# Antibody Fv swaps against ribosomal protein bS6

The target is bS6, a protein of the small ribosomal subunit, from Candidatus Collierbacteria. The site spans a helix bearing both hydrophobic and charged side chains, a neighbouring strand and nearby loops.

Target sequence: METQYELIALFPTKMNDIMAEKTLADLSKASKFKVVEVDKWGIKQLAYPIKKETKAYYLRLVIEGGDTKTLANSLKLDESLLRHLLVKSDAKVPAKKAVKVGKETK

Starting antibody: VH: DVKLVESGGGLVKLGGSLKLSCAASGFTLSDYDMSWVRQTPEKRLELVATIFDVLNKTYHPDTMKGRFTISRDNAKNTLYLQMSSLKSEDTALYYCARAAPGGGPYYDYWGQGTTLTVSS VL: DVVMTQTPLSLPVSLGDPASISCRSSQSLLDYKGNTNLHWYLQKPGQSPKLLIYKASNRASGVPDKFSGSGSGTDFTLKISRVEAEDQGVYFCSQGINFPFTFGGGTKLEIK

Predicted structure:
């Protein structure tokens, strides 16, 4: 069983949501992660401005395996993100439609 | 050698359905973002559908949504476009195209295309 | 959608003359990584499109150096230093910055 992480990323509202999803997924794959789930949280008001933005497009990924140090460095260097948060997950989220009966009980 | 070969085109009545195939060789299809791009009789190029390699996420322009479905069979190294509710404006030459890796997509390989004609 | 506008629509040229094709986008094609997501394709008569220039100025493999791309932001140019018969066809620009990815209307280059 692979360790799962939650990756929350904030993008400028001008960025196309499909391209934001592709960017985050590509960075995760390049760091050897399997993407388990993608949640589009949408545009939300920020409690304080980030890079002169008062709103951001929120995207959440559940990812597993992978090299967290490589991903963290890639996220820090990617100028398309306003902010990111990568945390270890306590609850398992099974891979959508990739999990066969008997392999992932949760 | 990278090669893409489309097939399955033909003459179809309004409202009909057709499934196009694109056989890929010389590379592993699932390692690349793949698209269907059509060329109208006026020679305009239009994106029809894209499948991203991560999670097999698929995207369609709003005008195609609900009528066309891109998919792939990695075991057969083949890309598909299922089309339904066909309209006269869907008459076109349909290309399978491979996106180069990294950044915004540009298509480094195209097939020869397969023609769909939608008759009234 | 990002609108891509090409001029001219038709470009008759004398053999051996230079040619210049313009492409304008309705928004900047510069991404946050510093890449300019503007690409050029050539579709020769009876053939499928082939990649000519990617990321505004990079020639695709096997493309002769008589082809050059330039521009930034929203205004882009493809130049051909000496037009030959094999350069005839329709030239398309495209953008890869936002979905759906879109193409210019094409410029038909013909030897007069």
């Amino acid at each position: 069983m692979e360790t799962q992480y939650e990756l929350i990323a904030l993008f400028p509202t001008k960025m196309n949501d499909i391209m934001a999803e592709k960017t985050l997924a590509d960075l995760s794959k390049a760091s050897k992660f399997k993407v388990v789930e993608v949640d589009k949280w949408g545009i939300k008001q920020l409690a304080y401005p980030i890079k002169k933005e008062t709103k951001a497009y929120y995207l959440r990924l559940v990812i597993e395996g992978g090299d967290t140090k490589t991903l963290a460095n890639s996220l820090k260097l990617d100028e398309s993100l306003l902010r990111h948060l990568l945390v270890k997950s306590d609850a398992k989220v099974p891979a959508k439609k990739a999990v066969k009966v008997g392999k992932e009980t949760k | 050698d990278v090669k893409l070969v489309e097939s399955g085109g033909g003459l179809v009545k309004l409202g009909g359905s057709l499934k196009l195939s694109c056989a890929a060789s010389g590379f592993t299809l699932s390692d690349y973002d793949m698209s269907w791009v059509r060329q109208t009789p006026e020679k305009r190029l239009e994106l029809v559908a894209t499948i991203f390699d991560v999670l097999n996420k698929t995207y369609h322009p709003d005008t195609m949504k609900g009528r066309f479905t891109i998919s792939r069979d990695n075991a057969k190294n083949t890309l598909y476009l299922q089309m339904s509710s066909l309209k006269s404006e869907d008459t076109a030459l349909y290309y399978c195209a491979r996106a180069a890796p990294g950044g915004g997509p540009y298509y480094d390989y195209w097939g020869q295309g397969t023609t769909l004609t939608v008759s009234s | 959608d990002v609108v891509m506008t090409q001029t001219p629509l038709s470009l008759p040229v004398s053999l051996g003359d230079p040619a210049s094709i313009s492409c304008r986008s309705s928004q900047s094609l510069l991404d946050y990584k510093g890449n300019t997501n503007l690409h050029w394709y050539l579709q020769k008569p009876g053939q499928s499109p082939k990649l000519l220039i990617y990321k505004a100025s990079n020639r695709a493999s096997g493309v002769p150096d008589k082809f050059s791309g330039s521009g930034s932001g929203t205004d882009f140019t493809l130049k051909i230093s000496r037009v030959e018969a094999e350069d005839q066809g329709v030239y398309f620009c495209s953008q890869g910055i936002n979905f759906p990815f879109t193409f210019g209307g094409g410029t038909k280059l013909e030897i007069k």

Antibody residues are marked HC (heavy chain) or LC (light chain) and numbered sequentially along each chain; unmarked residues are the target's. All structures and effects come from comparing computed models of the complex, and none is measured.

## HC F52L and Y59F, LC G96A and F99Y

Three aromatic rings, HC Phe52, HC Tyr59 and LC Phe99, gather around Ile18. HC Phe52 also meets Lys22, HC Tyr59 hydrogen-bonds to Glu21, and LC Gly96 grazes Met19.

Predicted affinity is lower than for the starting design. The mutant cannot be placed reliably on the target, so disturbed packing around Ile18 is only a possible cause.

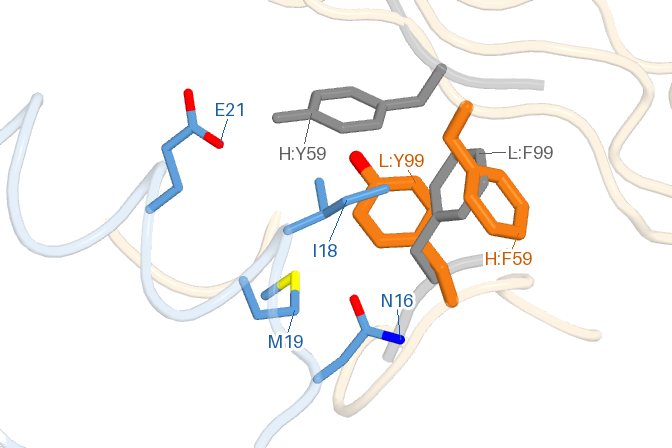
LC F99Y and HC Y59F near Asn16, Ile18, Met19 and Glu21, with old side chains gray, new ones orange and target residues blue. The close-ups each come from a single predicted structure, whose polar contacts are dashed; a bond that most other predictions lack is treated as absent in the text.

## HC L55V, LC I97L, F99M and F101L

HC Leu55 rests on the strand at Val35 and Val38. In CDR-L3, LC Phe99 covers Ile18 and LC Phe101 covers Met19, which LC Ile97 only brushes.

The result is a large predicted loss. No dependable binding geometry emerges. The swaps all stay hydrophobic, which suggests that side-chain shape matters too.

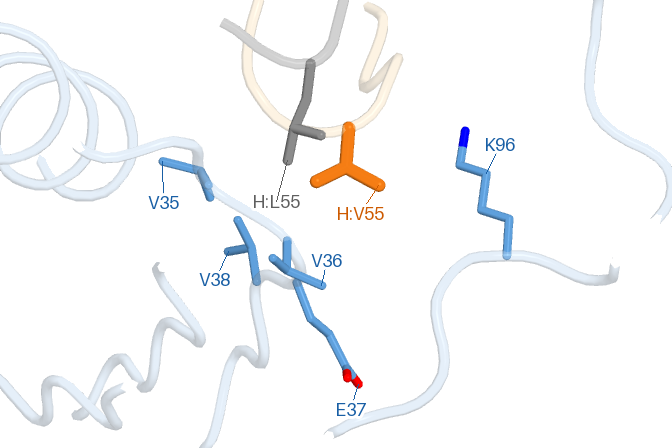
HC L55V beside target residues Val35 to Val38.

## HC F52K and V54F, LC Y32F and G96S

HC Phe52 lies against Ile18 and Lys22, HC Val54 against Ala25 and Val35, and LC Tyr32 against Pro12 and Ser80. LC Gly96 just reaches Met19.

This mutant is expected to be a much weaker binder. Its placement is uncertain, though a lysine near Lys22 could be repelled and a ring at HC 54 could crowd the strand.

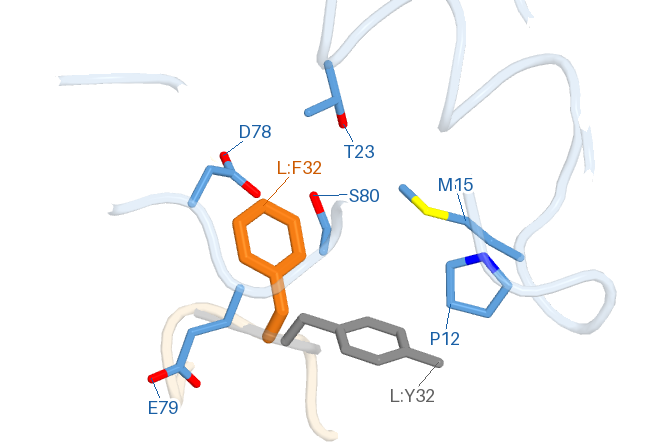
LC Y32F, overlaid on the earlier pose, near Pro12, Met15 and Asp78 to Ser80.

## HC D33H, D53K and Y59I, LC F99I

HC Asp33 forms a salt bridge with Lys22, and HC Asp53 forms one with Lys29 while sitting near the like-charged Asp26. HC Tyr59 and LC Phe99 flank Ile18, the tyrosine also bonding to Glu21.

The predicted effect is strongly negative, and the starting design stays. There is no trustworthy pose to inspect. Taking away the lysines' acidic partners may contribute, as may losing the rings.

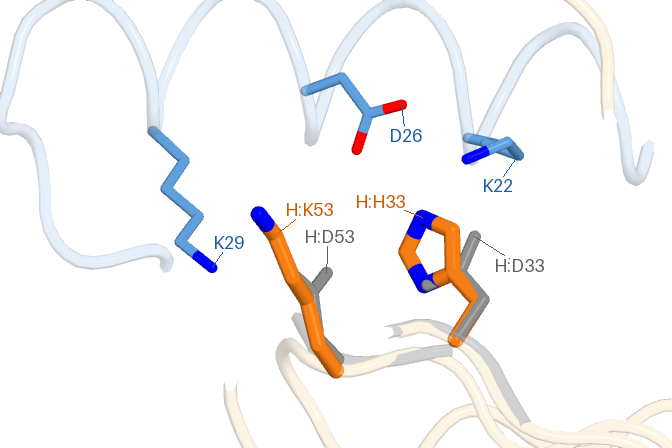
HC D53K and D33H, overlaid on the earlier pose, with Lys22, Asp26 and Lys29.

## HC G102L, G103F and P105V, LC K33R

In CDR-H3, HC Gly102 and HC Pro105 make no lasting contact, and HC Gly103 skims Lys22. LC Lys33 pairs with Asp78.

Predicted affinity is higher, making this the best design so far, and all four swaps carry forward. HC Leu102 lies on Asp26, Lys29 and Ala30. HC Phe103 contacts Asp26 and Leu27, with a backbone hydrogen bond to Asp26. HC Val105 grazes Lys22, and LC Arg33 keeps the salt bridge. Covering more of the helix with nonpolar side chains probably outweighs the contacts lost between HC Phe52 and Lys22 and between HC Leu55 and Val35.

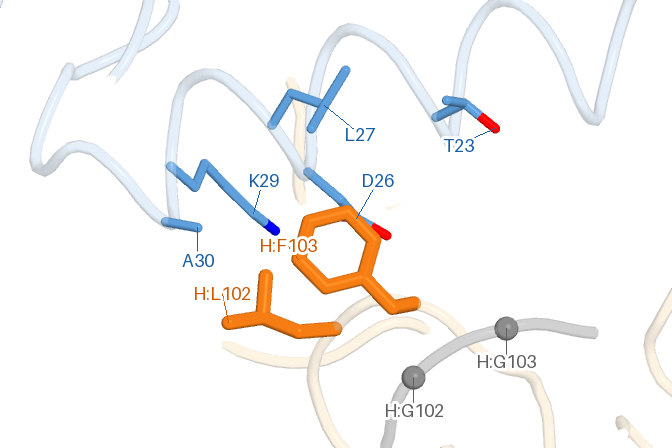
HC G103F and G102L with Thr23, Asp26, Leu27, Lys29 and Ala30.

## HC Y59L and G104D

In the best design so far, HC Tyr59 leans on Ile18 and HC Gly104 lightly touches Lys22.

A large predicted loss follows. The antibody shifts: HC Leu59 reaches Ile18 and Met19, LC Phe99 leaves Ile18, and HC Asp104 finds no stable partner. Either the missing ring or reduced flexibility in CDR-H3 could drive the shift.

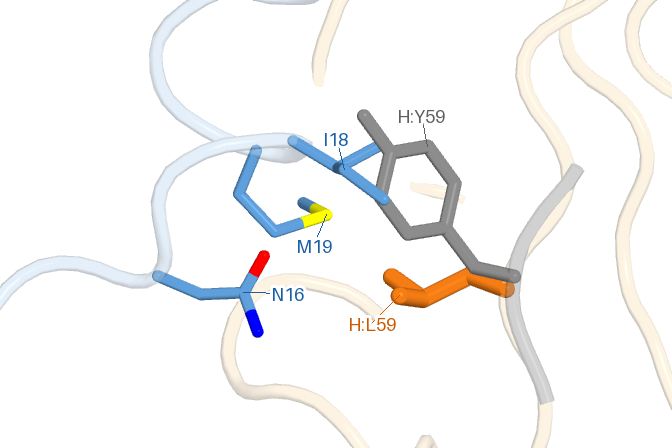
HC Y59L with Asn16, Ile18 and Met19, the old binder overlaid on the new pose.

## HC L55P and A99M

HC Leu55 now runs along Val36, Glu37 and Val38, while HC Ala99 has no regular contact with the target.

The pair brings a predicted gain, and both swaps join the best design so far. HC Pro55 sits on Val35 and Val36, HC Val54 picks up Val38, and HC Met99 just reaches Lys22. Meanwhile HC Leu102 loses Asp26, and HC Asp33 comes close to that like charge. Compact, rigid proline may seat CDR-H2 better on the strand's valines, though methionine could also help by supporting CDR-H3.

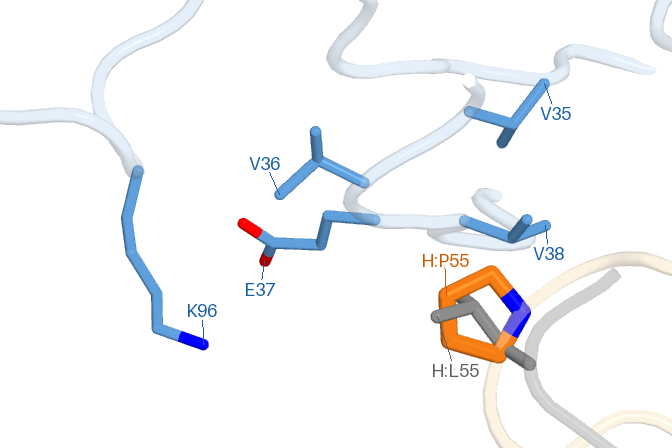
HC L55P beside target residues Val35 to Val38.

## HC K57S, F103Q and G104E, LC I97Y

HC Lys57 lies against Glu21 and the like-charged Lys40. HC Phe103 covers Asp26, Leu27 and Ala30, HC Gly104 makes a backbone hydrogen bond to Lys22, and LC Ile97 brushes Met19.

The mutant is expected to be a weaker binder and is dropped. HC Ser57 hydrogen-bonds to Glu21, the CDR-H3 backbone bonds survive, and LC Tyr97 stays peripheral. HC Gln103 keeps Asp26 and Leu27 but misses Ala30, so a polar amide may suit this patch less well than a ring.

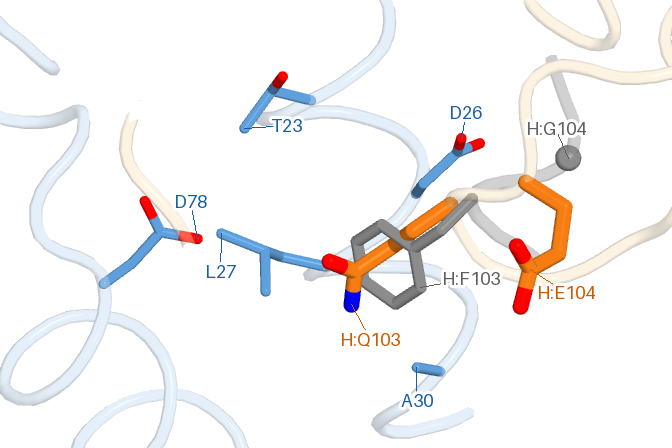
HC F103Q and G104E with Thr23, Asp26, Leu27, Ala30 and Asp78.

## HC D33N and V54Q, LC I97L and F99I

HC Asp33 pairs with Lys22 near Asp26, and HC Val54 fits against Val35 and Val38. LC Phe99 spans Ile18 and Met19, with LC Ile97 at the edge of Met19.

Predicted affinity is much lower. HC Asn33 loses the salt bridge, LC Ile99 only skims Asn16, and HC Gln54 meets Ala25 and Val35. HC Pro55 moves from the strand to Glu21, and HC Lys57 trades Glu21 for a salt bridge with Asp17. Lost charge pairing and poorer hydrophobic packing probably add up.

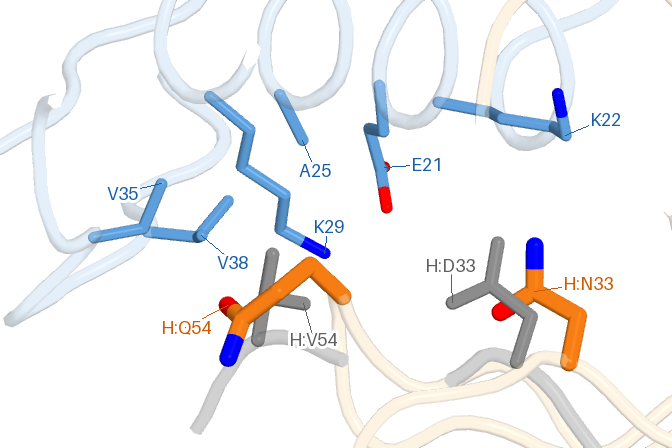
HC V54Q and D33N with Glu21, Lys22, Ala25, Lys29, Val35 and Val38.

## LC I97L and N98Q

LC Ile97 has marginal contact with Met19, and LC Asn98 rests on Asn16.

Predicted affinity is about the same, so neither swap is kept. Both new residues repeat the old contacts, and HC Asp53 adds a backbone hydrogen bond to Lys29. These positions seem to accept similar side chains.

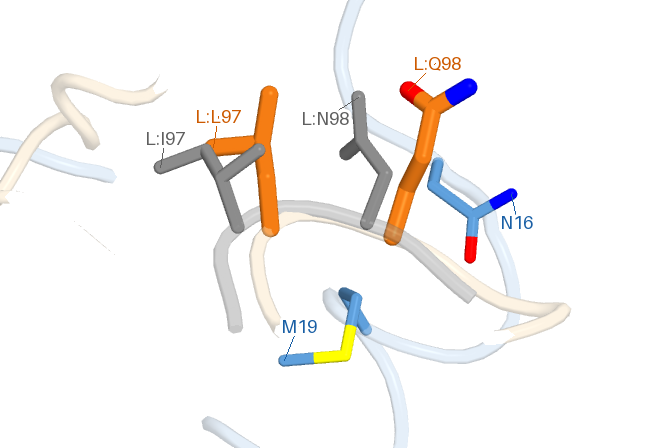
LC N98Q and I97L beside Asn16 and Met19.

## HC G104E and LC N98Q

HC Gly104 has its backbone hydrogen bond to Lys22, and LC Asn98 touches Asn16.

The predicted effect is neutral. LC Gln98 holds Asn16, while HC Glu104 merely grazes Lys22. No salt bridge forms, which may be why the added charge earns nothing.

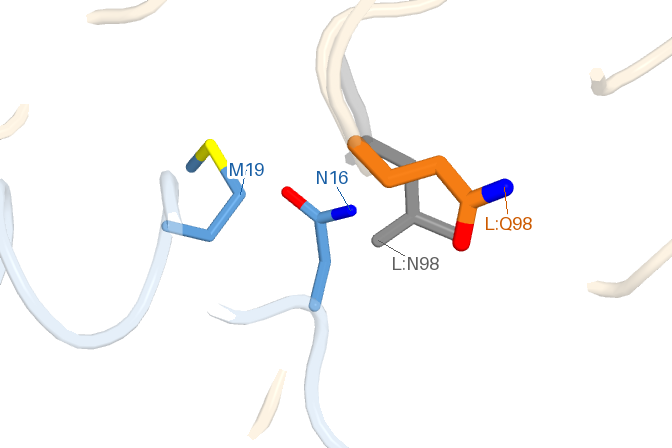
LC N98Q with Asn16 and Met19.

## HC Y107F and LC N98Q

HC Tyr107 has no consistent target partner, while LC Asn98 lies against Asn16.

There is no appreciable predicted gain or loss. HC Phe107 also stays off the target and LC Gln98 again meets Asn16, so the tyrosine hydroxyl appears dispensable.

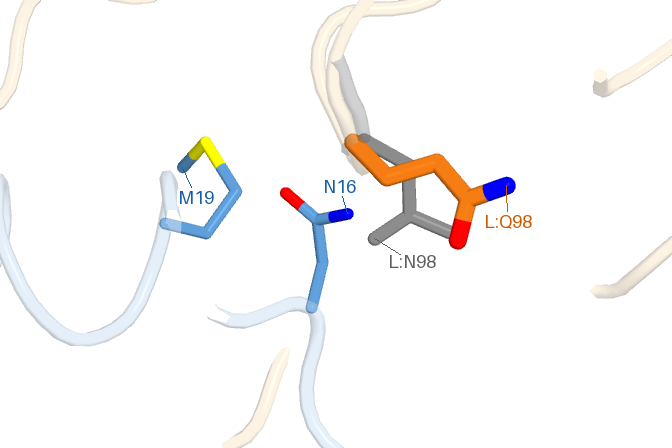
LC N98Q next to target residues Asn16 and Met19.

## LC N98Q and F101L

LC Asn98 contacts Asn16, and LC Phe101 presses on Met19.

This mutant is expected to bind about as well as the best design so far, which stays unchanged. LC Gln98 retains Asn16, but LC Leu101 falls away from Met19 and HC Gly104 loses its bond to Lys22. Neither lost contact seems essential.

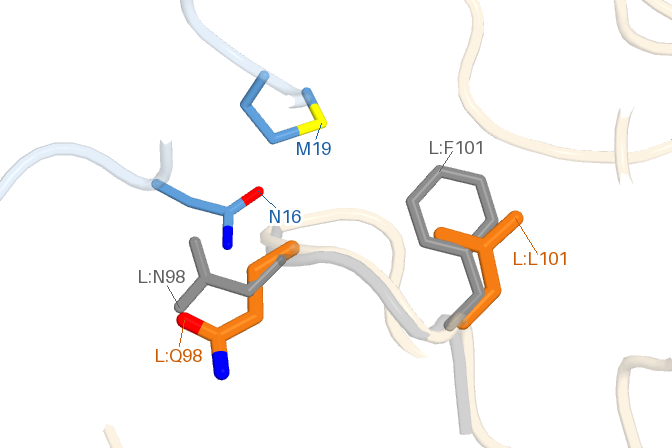
LC N98Q and F101L near Asn16 and Met19.

## HC P55L, Y59N and V105L, LC F101Y

HC Pro55 sits on Val35 and Val36, HC Tyr59 on Ile18, and LC Phe101 on Met19. HC Val105 skims Met19 and Lys22.

Together the swaps give a predicted loss. HC Leu55 moves to Val36 and Glu37, HC Asn59 disengages, HC Gly104 loses its bond to Lys22, and LC Asn98 leaves Asn16. LC Tyr101 keeps Met19. Closer packing of HC Leu105 on Met19 and Lys22, and of HC Phe103 on Thr23, apparently cannot make up for the contacts given up.

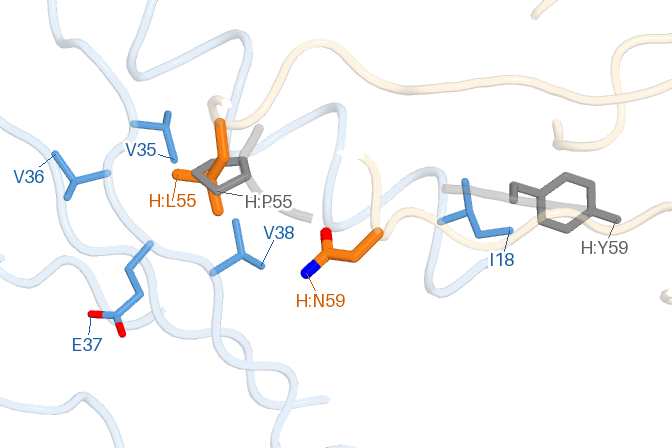
HC P55L and Y59N with Ile18 and Val35 to Val38.

## HC Y59F and L102S, LC R33S and F101L

HC Tyr59 touches Ile18, HC Leu102 covers Lys29 and Ala30, LC Arg33 pairs with Asp78, and LC Phe101 meets Met19.

The predicted effect is negative. HC Phe59 keeps Ile18, but HC Ser102 and LC Leu101 lose contact, LC Ser33 only brushes Asp78 to Ser80, and HC Phe103 loses its backbone bond. HC Asp33 gains a salt bridge to Lys29 and HC Val105 settles on Met19. The serines are plausible causes, being too small to cover the helix and lacking a charge for Asp78.

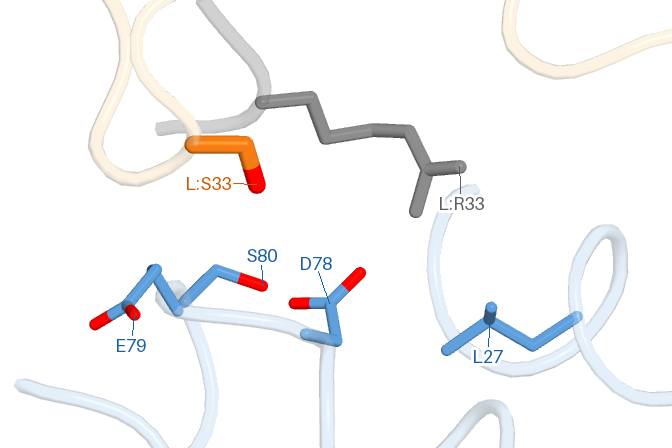
LC R33S with Leu27, Asp78, Glu79 and Ser80.

## The final design

The best design overall carries HC L55P, A99M, G102L, G103F and P105V with LC K33R. Its predicted affinity is far higher than that of the starting design, and its modelled interface is moderately confident.

Final sequence: VH: DVKLVESGGGLVKLGGSLKLSCAASGFTLSDYDMSWVRQTPEKRLELVATIFDVPNKTYHPDTMKGRFTISRDNAKNTLYLQMSSLKSEDTALYYCARMAPLFGVYYDYWGQGTTLTVSS VL: DVVMTQTPLSLPVSLGDPASISCRSSQSLLDYRGNTNLHWYLQKPGQSPKLLIYKASNRASGVPDKFSGSGSGTDFTLKISRVEAEDQGVYFCSQGINFPFTFGGGTKLEIK

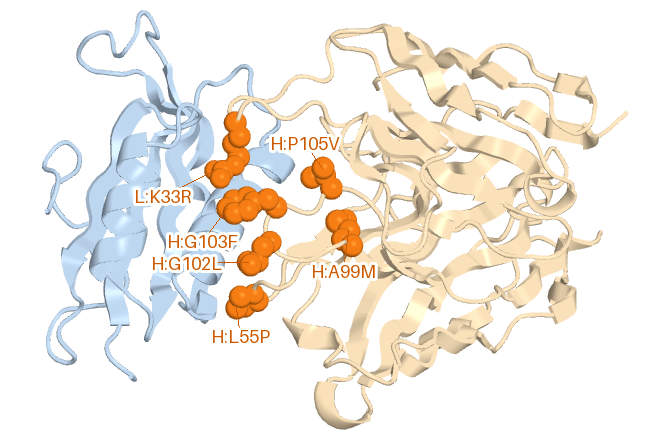
The whole final complex, with the target pale blue, the antibody pale orange and side chains that differ from the start as orange spheres.

## What this target wants from a binder

The predictions favor broad hydrophobic coverage of the helix and strand, bordered by matching charges. Because the swaps come in groups, each position's role is an inference.

On the helix, the models favor large nonpolar side chains at HC 102 and 103, covering Asp26, Leu27, Lys29 and Ala30, and aromatic rings at HC 52, HC 59 and LC 99 around Ile18. The strand's valines suit compact hydrophobic residues such as HC Val54 and HC Pro55. Acids at HC 33 and 53 answer Lys22 and Lys29, and a basic residue at LC 33 answers Asp78.

The predictions argue against stripping the rings from Ile18, putting polar residues at HC 54, 102 or 103, and neutralizing or reversing the paired charges. LC I97L, N98Q and F101L and HC G104E and Y107F appear tolerated in the final design, but bring no predicted gain.